# Reading a Designed Interface on LSm1

The target is the U6 snRNA-associated Sm-like protein LSm1 from Hamiltosporidium; the sequence shown may be one domain of it.

Target sequence: MNNNENVLGTTDFEEFLDKEIVIMLWDGRQIYGILRSFDQYNSITIQNTREIYIHEKLYSEKDIGLVIVRGENIILLGTYKGFLNNFNKMDYLKFCEMTSAIKS

Starting binder, a minibinder of 87 residues: SPSSYFDVYPGLGSGLDQKELRKNPDKVLSDPKNAKKFYKVLMKKFGGDKEKAKRRLEQMKEFLTINFPNVSPKMFEFLDRVDELIQ

Computed backbone of the complex, before any changes:
Amino acid sequence: MNNNENVLGTTDFEEFLDKEIVIMLWDGRQIYGILRSFDQYNSITIQNTREIYIHEKLYSEKDIGLVIVRGENIILLGTYKGFLNNFNKMDYLKFCEMTSAIKS
Amino acid sequence: SPSSYFDVYPGLGSGLDQKELRKNPDKVLSDPKNAKKFYKVLMKKFGGDKEKAKRRLEQMKEFLTINFPNVSPKMFEFLDRVDELIQ
């Protein structure tokens, strides 16, 4: 008999349903968006997702739409609490040009 | 949330028991066995490359500082223990 009590592992995501979350992935990406679903294999679906890029006191973000993330790729998961208070937002294309010039 | 004062947790990818993290996060993060467990996952992810592992730990600390300035000190103590194991 499989009921909700037998999938307690997936209940880890229940408190975040329909809330804006921020996660860090194993490859270093930081993304935030609205948690819309999770399954018994710990894959989650995030809507209105933005990837965050930070360089010193500047940051930028790229809208990446609807994203499916496997739970095994999540290092850190939390409730998104708002904007970076001491950081200045930069246009994504300008951010990419700036960081490419620095690294070249 | 009612059962936790943490707004952020190590995720499923950390290898830590997610149910216990929700129930008693301070206990999980304070247990040296769990720092060792995460250390093994971290080193496996980077094929034993200490520099990449240390950089990812630094990125985790930066993520926490930026997004969760009021997170329990136990979280940083946990990451520091993992960093010591890499040395």
């Amino acid at each position: 008999m499989n009921n909700n009590e037998n999938v307690l592992g997936t209940t880890d995501f229940e408190e975040f349903l329909d809330k804006e979350i921020v996660i860090m992935l194993w490859d270093g990406r930081q993304i935030y968006g609205i948690l819309r679903s999770f399954d018994q294999y710990n894959s989650i679906t995030i809507q209105n997702t933005r990837e965050i890029y930070i360089h010193e006191k500047l940051y930028s973000e790229k809208d990446i739409g609807l994203v499916i993330v496997r739970g095994e790729n999540i290092i850190l998961l939390g409730t998104y609490k708002g904007f970076l208070n001491n950081f200045n937002k930069m246009d994504y294309l300008k951010f990419c040009e700036m960081t490419s010039a620095i690294k070249s | 949330s009612p059962s936790s004062y943490f707004d952020v947790y190590p995720g499923l990818g950390s290898g830590l028991d997610q149910k216990e993290l929700r129930k008693n996060p301070d206990k999980v993060l304070s247990d040296p066995k769990n720092a060792k467990k995460f250390y093994k996952v971290l080193m496996k992810k980077f094929g034993g490359d200490k520099e990449k592992a240390k950089r990812r730990l630094e990125q985790m600390k930066e993520f926490l500082t930026i997004n969760f300035p009021n997170v329990s000190p136990k979280m940083f103590e946990f990451l520091d223990r993992v960093d010591e194991l890499i040395q």

Every structure and every outcome here is computed, not measured: a model predicts each interface and judges from it how binding should change.

## F38Y + Q59R

The reference, meaning the best design so far, is at first the starting binder. What happens when F38 in helix 3 becomes tyrosine and Q59 in helix 4 becomes arginine?

The variant is far less likely to bind, by the model, so the reference stays as it is. F38 lies against the target's W26, while Y38 makes only slight contact with W26 and I75. R59 does gain a side-chain hydrogen bond to the backbone of the target's G28, where Q59 had only light contact. Elsewhere, binder G13 loses a backbone bond with G71, and R22 loses its bond to the backbone of D12. The weaker hold on W26 may be part of the cause, but the two swaps are not separated.

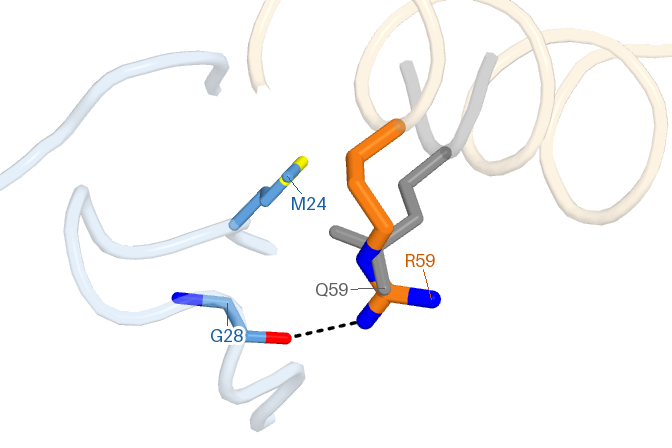
Close-up of Q59R with the target's M24 and G28; the old side chain is gray, the new one orange and the target's residues blue. The close-ups each come from a single predicted structure, whose polar contacts are dashed; the text follows the consensus of the predictions, so the two can differ.

## L12P + G13D

These neighbors share a loop near the start of the binder. What does proline at 12 together with aspartate at 13 do?

Predicted affinity rises, and both swaps carry forward into the reference. P12 keeps L12's contacts with the target's N42 and G71. D13 gives up the backbone hydrogen bonds that G13 made with W26, G71 and I74, and rests against E72 instead. Around them, binder Y9 gains contact with F16, P10 with L76, and the K45 side chain bonds to the backbone of E72. Lost bonds and an acid beside an acid would not suggest a gain, so the contacts don't fully explain it, and neither swap can claim the credit alone.

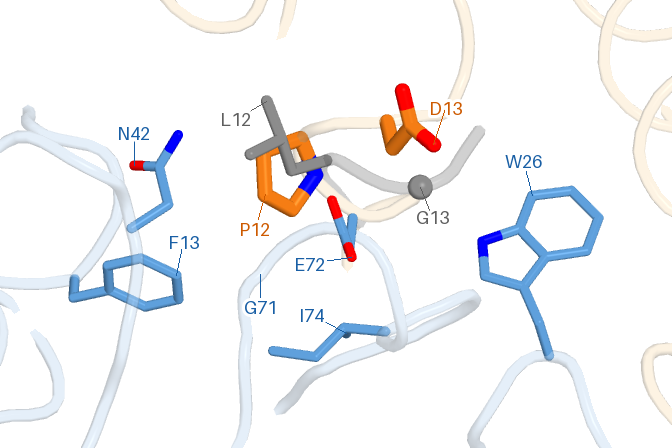
Close-up of L12P + G13D with the target's F13, W26, N42, G71, E72 and I74.

## P10I

P10 sits in the binder's only strand. Does a larger, branched isoleucine change the picture?

Hardly: predicted affinity is about the same, and P10 stays. P10 packs against the target's L76, whereas I10 has only light contact with I75 and L76. Binder V8 also loses G78. Meanwhile R22 trades its hydrogen bond to the backbone of D12 for a salt bridge with that residue, which may offset some of the loss.

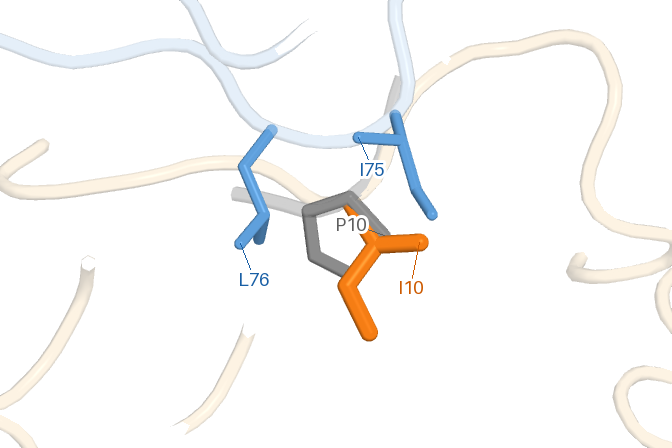
Close-up of P10I with the target's I75 and L76.

## V8Y

V8 is in the same strand. How does the model judge a large aromatic ring in its place?

This swap is predicted to weaken binding, so V8 is kept. V8 fits against the target's L76 and G78; Y8 has only slight contact with L77 and G78. Binder F68 loses its contact with T79 as well. A likely reason is size: the tyrosine appears too bulky to settle where valine does.

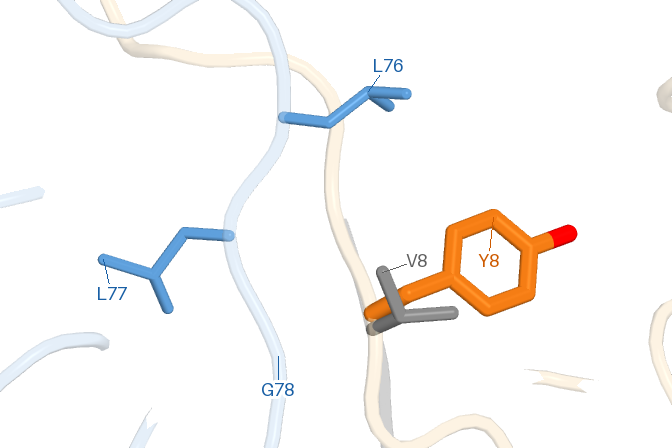
Close-up of V8Y with the target's L76, L77 and G78.

## L42P + K45R

Both positions are in helix 3. What follows from putting proline at 42 and arginine at 45?

Predicted affinity is essentially unchanged, and the reference stands. P42 still touches the target's W26, as L42 does. R45 keeps K45's contact with W26 and its side-chain bond to the backbone of E72, and adds a hydrogen bond to N73. Against that, binder F38 loses I75 and R56 loses a bond to the backbone of D27. Gains and losses may roughly cancel.

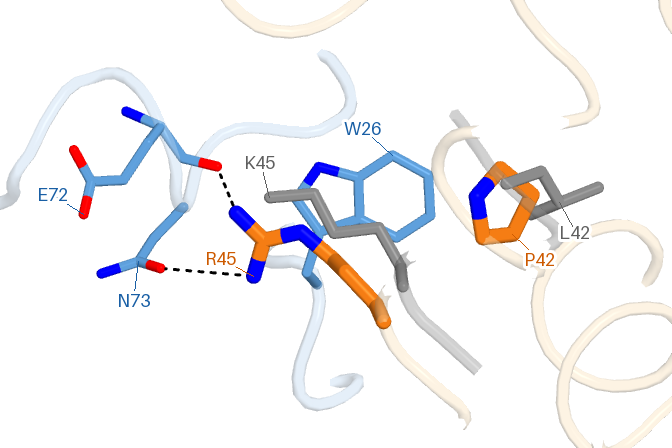
Close-up of L42P + K45R with the target's W26, E72 and N73.

## Q18E

Q18 is in helix 1. What if this neutral side chain becomes acidic?

The model sees no real difference, and Q18 remains. Q18 packs against the target's D12, so E18 places like charge near like. At the same time binder R22 exchanges its bond to D12's backbone for a salt bridge with D12, and P10 loses L76. The new salt bridge may compensate for the repulsion.

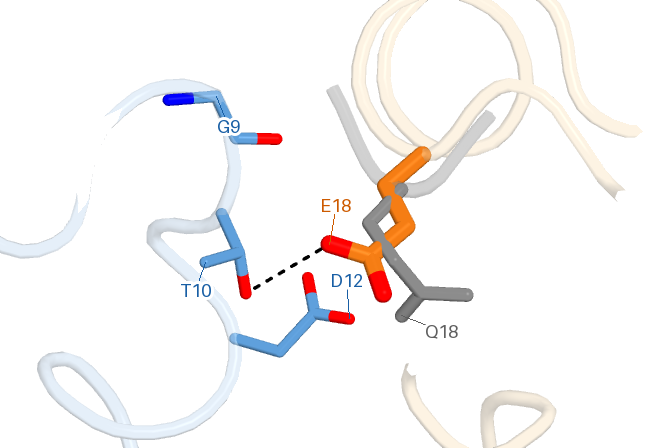
Close-up of Q18E with the target's G9, T10 and D12.

## D13E + L42I

One swap lengthens the loop acid by a carbon; the other reshapes a greasy side chain in helix 3. Do they matter?

Not by the model, which puts the variant level with the reference, and neither swap is adopted. E13 still rests against the target's E72, and I42 still covers W26. Binder F46 gains W26, I66 gains I54 and P69 gains F83, while R56 loses its bond to the backbone of D27. Both replacements are chemically close to the originals, which fits the flat result.

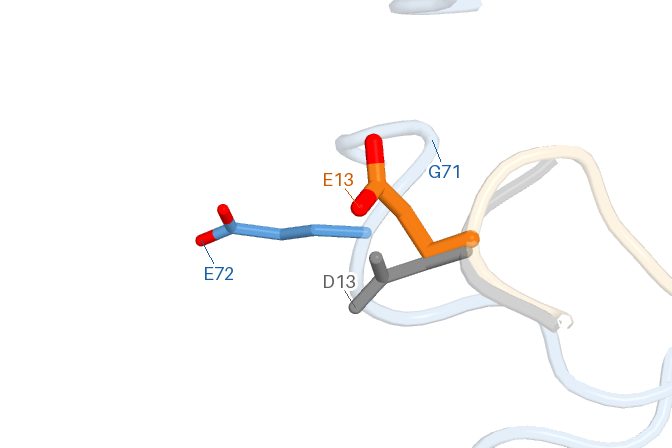
Close-up of D13E with the target's G71 and E72.

## Q18R + R22K

Now helix 1 takes two swaps: a positive charge appears at 18, and arginine gives way to lysine at 22. Is that better?

Predicted affinity barely moves, and the reference is unchanged. R18 forms a salt bridge with the target's D12 and also touches L8, more than Q18 does. K22 makes a salt bridge with E15 but loses R22's packing on D12 and its bond to that residue's backbone. Binder V8 and P10 lose G78 and L76. The positive charge seems to have moved along the acidic patch rather than added to the hold.

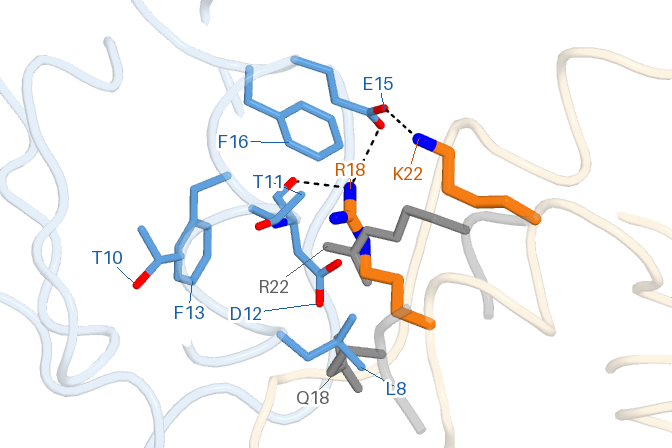
Close-up of Q18R + R22K with the target's L8, T10, T11, D12, F13, E15 and F16.

## D7G

D7 lies in the loop just before the strand. What is lost if its side chain is removed altogether?

Little, it seems: the variant is about as likely to bind, by the model, and D7 stays. The salt bridge and packing with the target's K81 vanish, but the backbone-to-backbone hydrogen bond with T79 survives. The side chain's charge pair may therefore contribute little here.

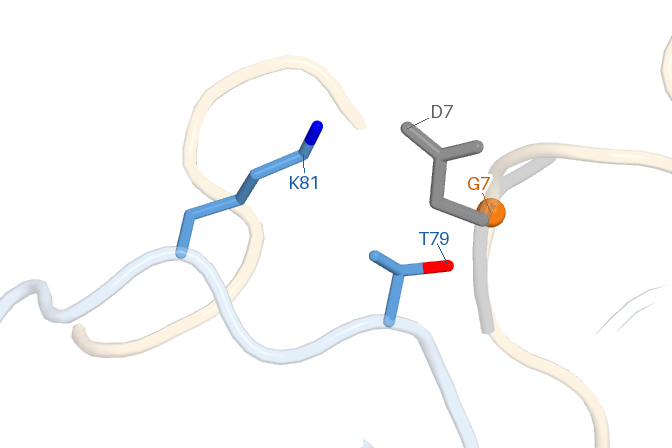
Close-up of D7G with the target's T79 and K81.

## P12E + F63R

Here a charged residue goes into the loop at 12 and another into helix 4 at 63. How does the interface respond?

The pair is expected to hurt badly, and both swaps are dropped. P12 touches the target's N42 and G71; E12 has no steady contact. F63 packs against V22, I23, M24, Q30 and L76, while R63 keeps only M24 and Q30. The whole binder shifts in the model, and V8, P10 and R22 lose contacts too. Placing charge where an aromatic ring met mostly greasy residues is a plausible cause, though the swaps were not tried apart.

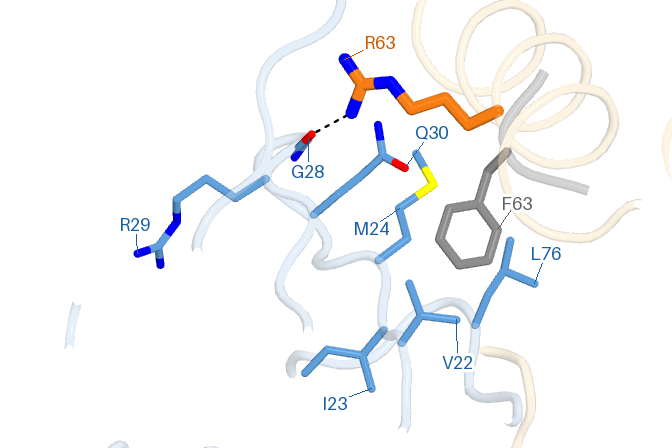
Close-up of F63R with the target's V22, I23, M24, G28, R29, Q30 and L76.

## L42K

L42 in helix 3 comes up again, this time alone. Can it become a charged lysine?

It can, with predicted affinity about equal to the reference's, though the swap is not kept. K42 still lies against the target's W26, as L42 does, and binder F46 gains contact with W26. Lysine's long carbon chain may stand in for leucine here.

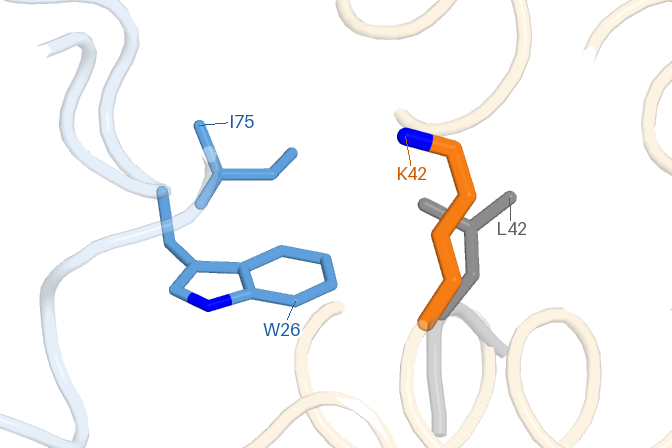
Close-up of L42K with the target's W26 and I75.

## N67F

N67 is near the end of helix 4. What happens when this polar residue becomes phenylalanine?

Binding is predicted to strengthen, and F67 joins P12 and D13 in the reference. N67 touches the target's V22 and F83; F67 keeps V22 and trades F83 for I52 and Y80. Binder V8 gains L77, while D7 loses its packing on K81 and R56 its bond to the backbone of D27. As a lone swap, this one isolates the effect: a large nonpolar ring probably suits these neighbors better than a polar amide.

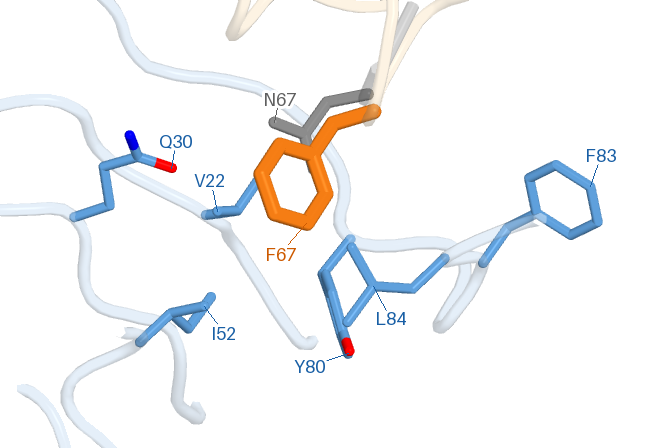
Close-up of N67F with the target's V22, Q30, I52, Y80, F83 and L84.

## P10L

Back in the strand, P10 is changed to leucine. Does a flexible greasy chain do more than proline?

The model calls it even, so P10 remains. L10 holds the same contact with the target's L76, and the only listed loss is binder V8's contact with L77. One nonpolar side chain seems to serve about as well as another.

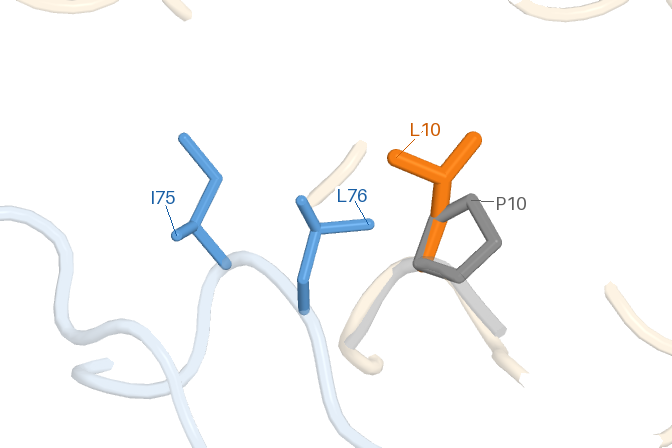
Close-up of P10L with the target's I75 and L76.

## R22Q + L42I

One swap removes a positive charge from helix 1, and the other is a mild change in helix 3. What does the model expect?

No clear change in predicted affinity, and the reference stays put. R22 packs on the target's D12 and E15 and forms a salt bridge with E15. Q22 loses E15 but keeps D12, adding a side-chain hydrogen bond to its backbone. I42 stays on W26. The new bond may make up for the lost charge pair.

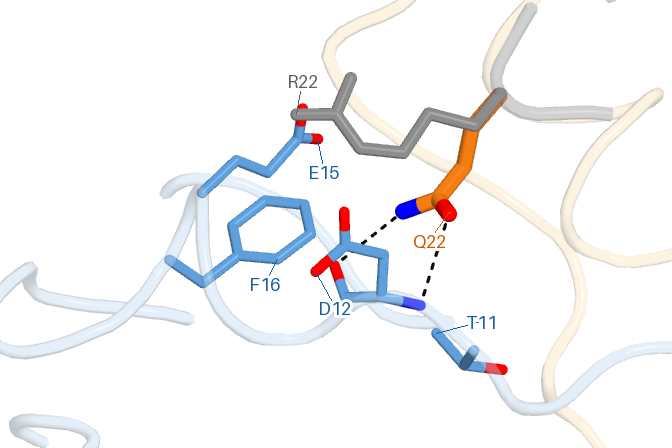
Close-up of R22Q with the target's T11, D12, E15 and F16.

## F38D

F38 returns, now without a partner swap. What if the ring becomes a short acid?

The variant is less likely to bind, by the model, and F38 is retained. F38 packs against the target's W26 and I75, while D38 finds no steady contact with the target. Binder F68 loses T79 too. A small charged group probably cannot replace a ring beside these nonpolar residues.

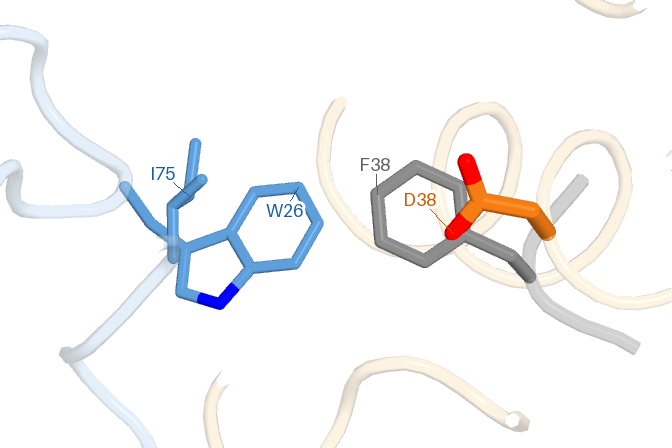
Close-up of F38D with the target's W26 and I75.

## F68H

F68 sits in the loop after helix 4. Will histidine, also a ring but a more polar one, do as well?

About as well: predicted affinity holds steady, and the reference is kept. H68 loses F68's contact with the target's V22, keeps G78 and T79, and adds a side-chain hydrogen bond to the backbone of T79. Binder V8 loses L76 and L77. The added bond may balance the lost greasy contact.

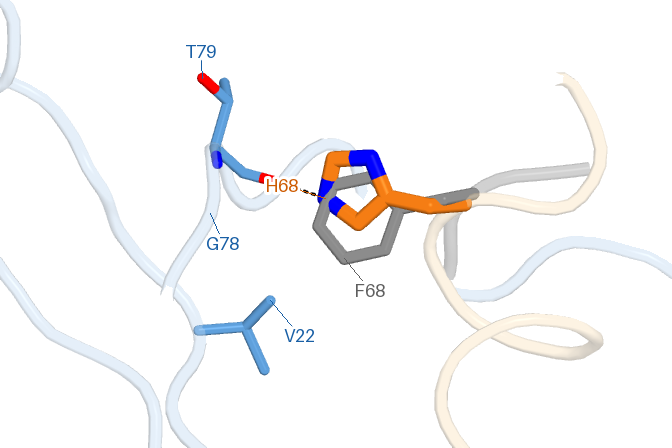
Close-up of F68H with the target's V22, G78 and T79.

## D7E + P12A

The loop acid at 7 grows longer, and the proline at 12 shrinks to alanine. Which way does this go?

Neither way to any clear degree, and both swaps are left out. E7 preserves D7's salt bridge with the target's K81 and the backbone bond with T79. A12 keeps N42 but loses P12's contacts with T11 and G71. Binder Y9 loses F16, and R22 loses its salt bridge with E15. The contacts lean toward loss, so they don't explain why the prediction stays level.

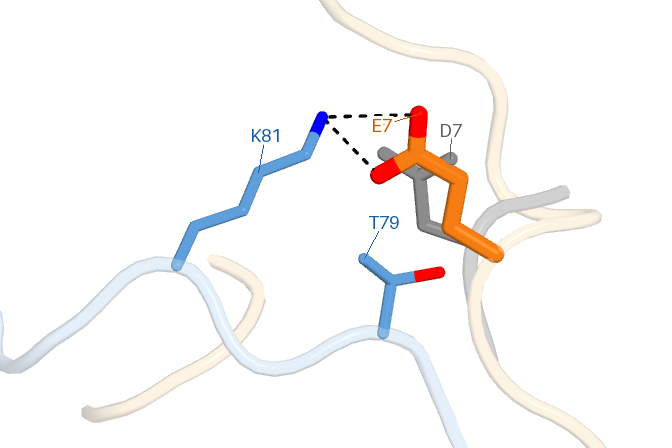
Close-up of D7E with the target's T79 and K81.

## Y9K + R22F

Strand residue Y9 becomes positive, while R22 in helix 1 gives up its charge for a ring. What is the net effect?

Predicted affinity is much the same as the reference's, which remains in place. K9 keeps contact with the target's F16 and the backbone bond with L77, and forms salt bridges with D12 and E15. F22 still touches E15 but loses R22's salt bridge and its contact with D12. The charge partner for the acids has in effect passed from position 22 to 9, which may explain the balance.

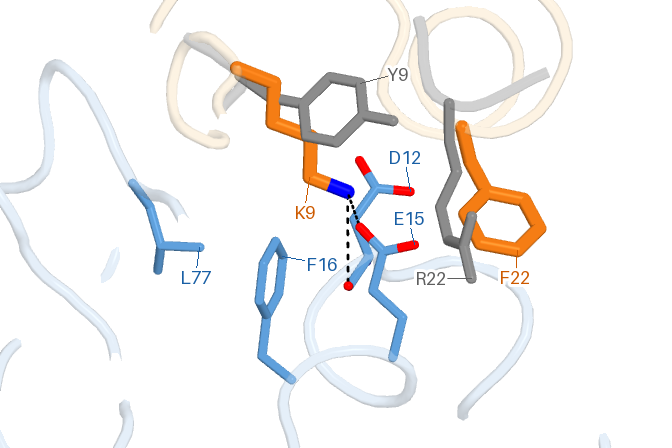
Close-up of Y9K + R22F with the target's D12, E15, F16 and L77.

## The Final Design

The best design overall is the start plus L12P, G13D and N67F. It is predicted to bind better than the starting binder, and the model is confident in its interface.

Final binder: SPSSYFDVYPGPDSGLDQKELRKNPDKVLSDPKNAKKFYKVLMKKFGGDKEKAKRRLEQMKEFLTIFFPNVSPKMFEFLDRVDELIQ

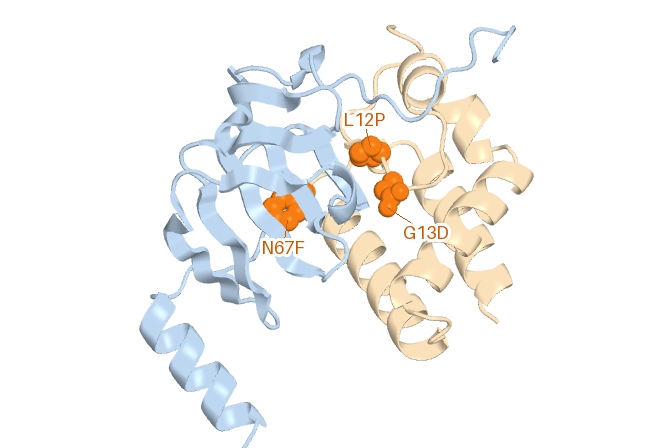
The whole final complex, with the target pale blue, the binder pale orange and the side chains that differ from the start shown as orange spheres.

## What LSm1 Wants from a Binder

The predictions favor nonpolar side chains over the target's greasy surface. Position 38 wants phenylalanine against W26 and I75: aspartate alone is expected to hurt, and tyrosine belongs to a pair that fares far worse. Position 67 favors phenylalanine beside V22, I52 and Y80, the clearest single gain. Position 63 probably wants its ring too, though arginine there was tried only alongside P12E.

In the strand, position 8 favors compact valine over tyrosine, while position 10 accepts proline, isoleucine or leucine. The backbone bonds from D7, Y9 and G11 to T79, L77 and I75 run along the target's strand and look worth preserving, though no swap tests them directly.

In the loop, proline at 12 with aspartate at 13 is favored as a pair; their separate shares are unknown. Alanine at 12 and glutamate at 13 each appear in level pairs.

Other positions look forgiving. Position 42 takes lysine alone, and isoleucine or proline in pairs, always keeping W26. Positions 18 and 22, near the acidic D12 and E15, tolerate several side chains, and the salt bridge from position 7 to K81 seems dispensable.

What to avoid, then, is an acid at 38, a bulky ring at 8 and, more tentatively, charge at 12 and 63 together. A new hydrogen bond or salt bridge is no guarantee of a predicted gain if greasy contacts are lost.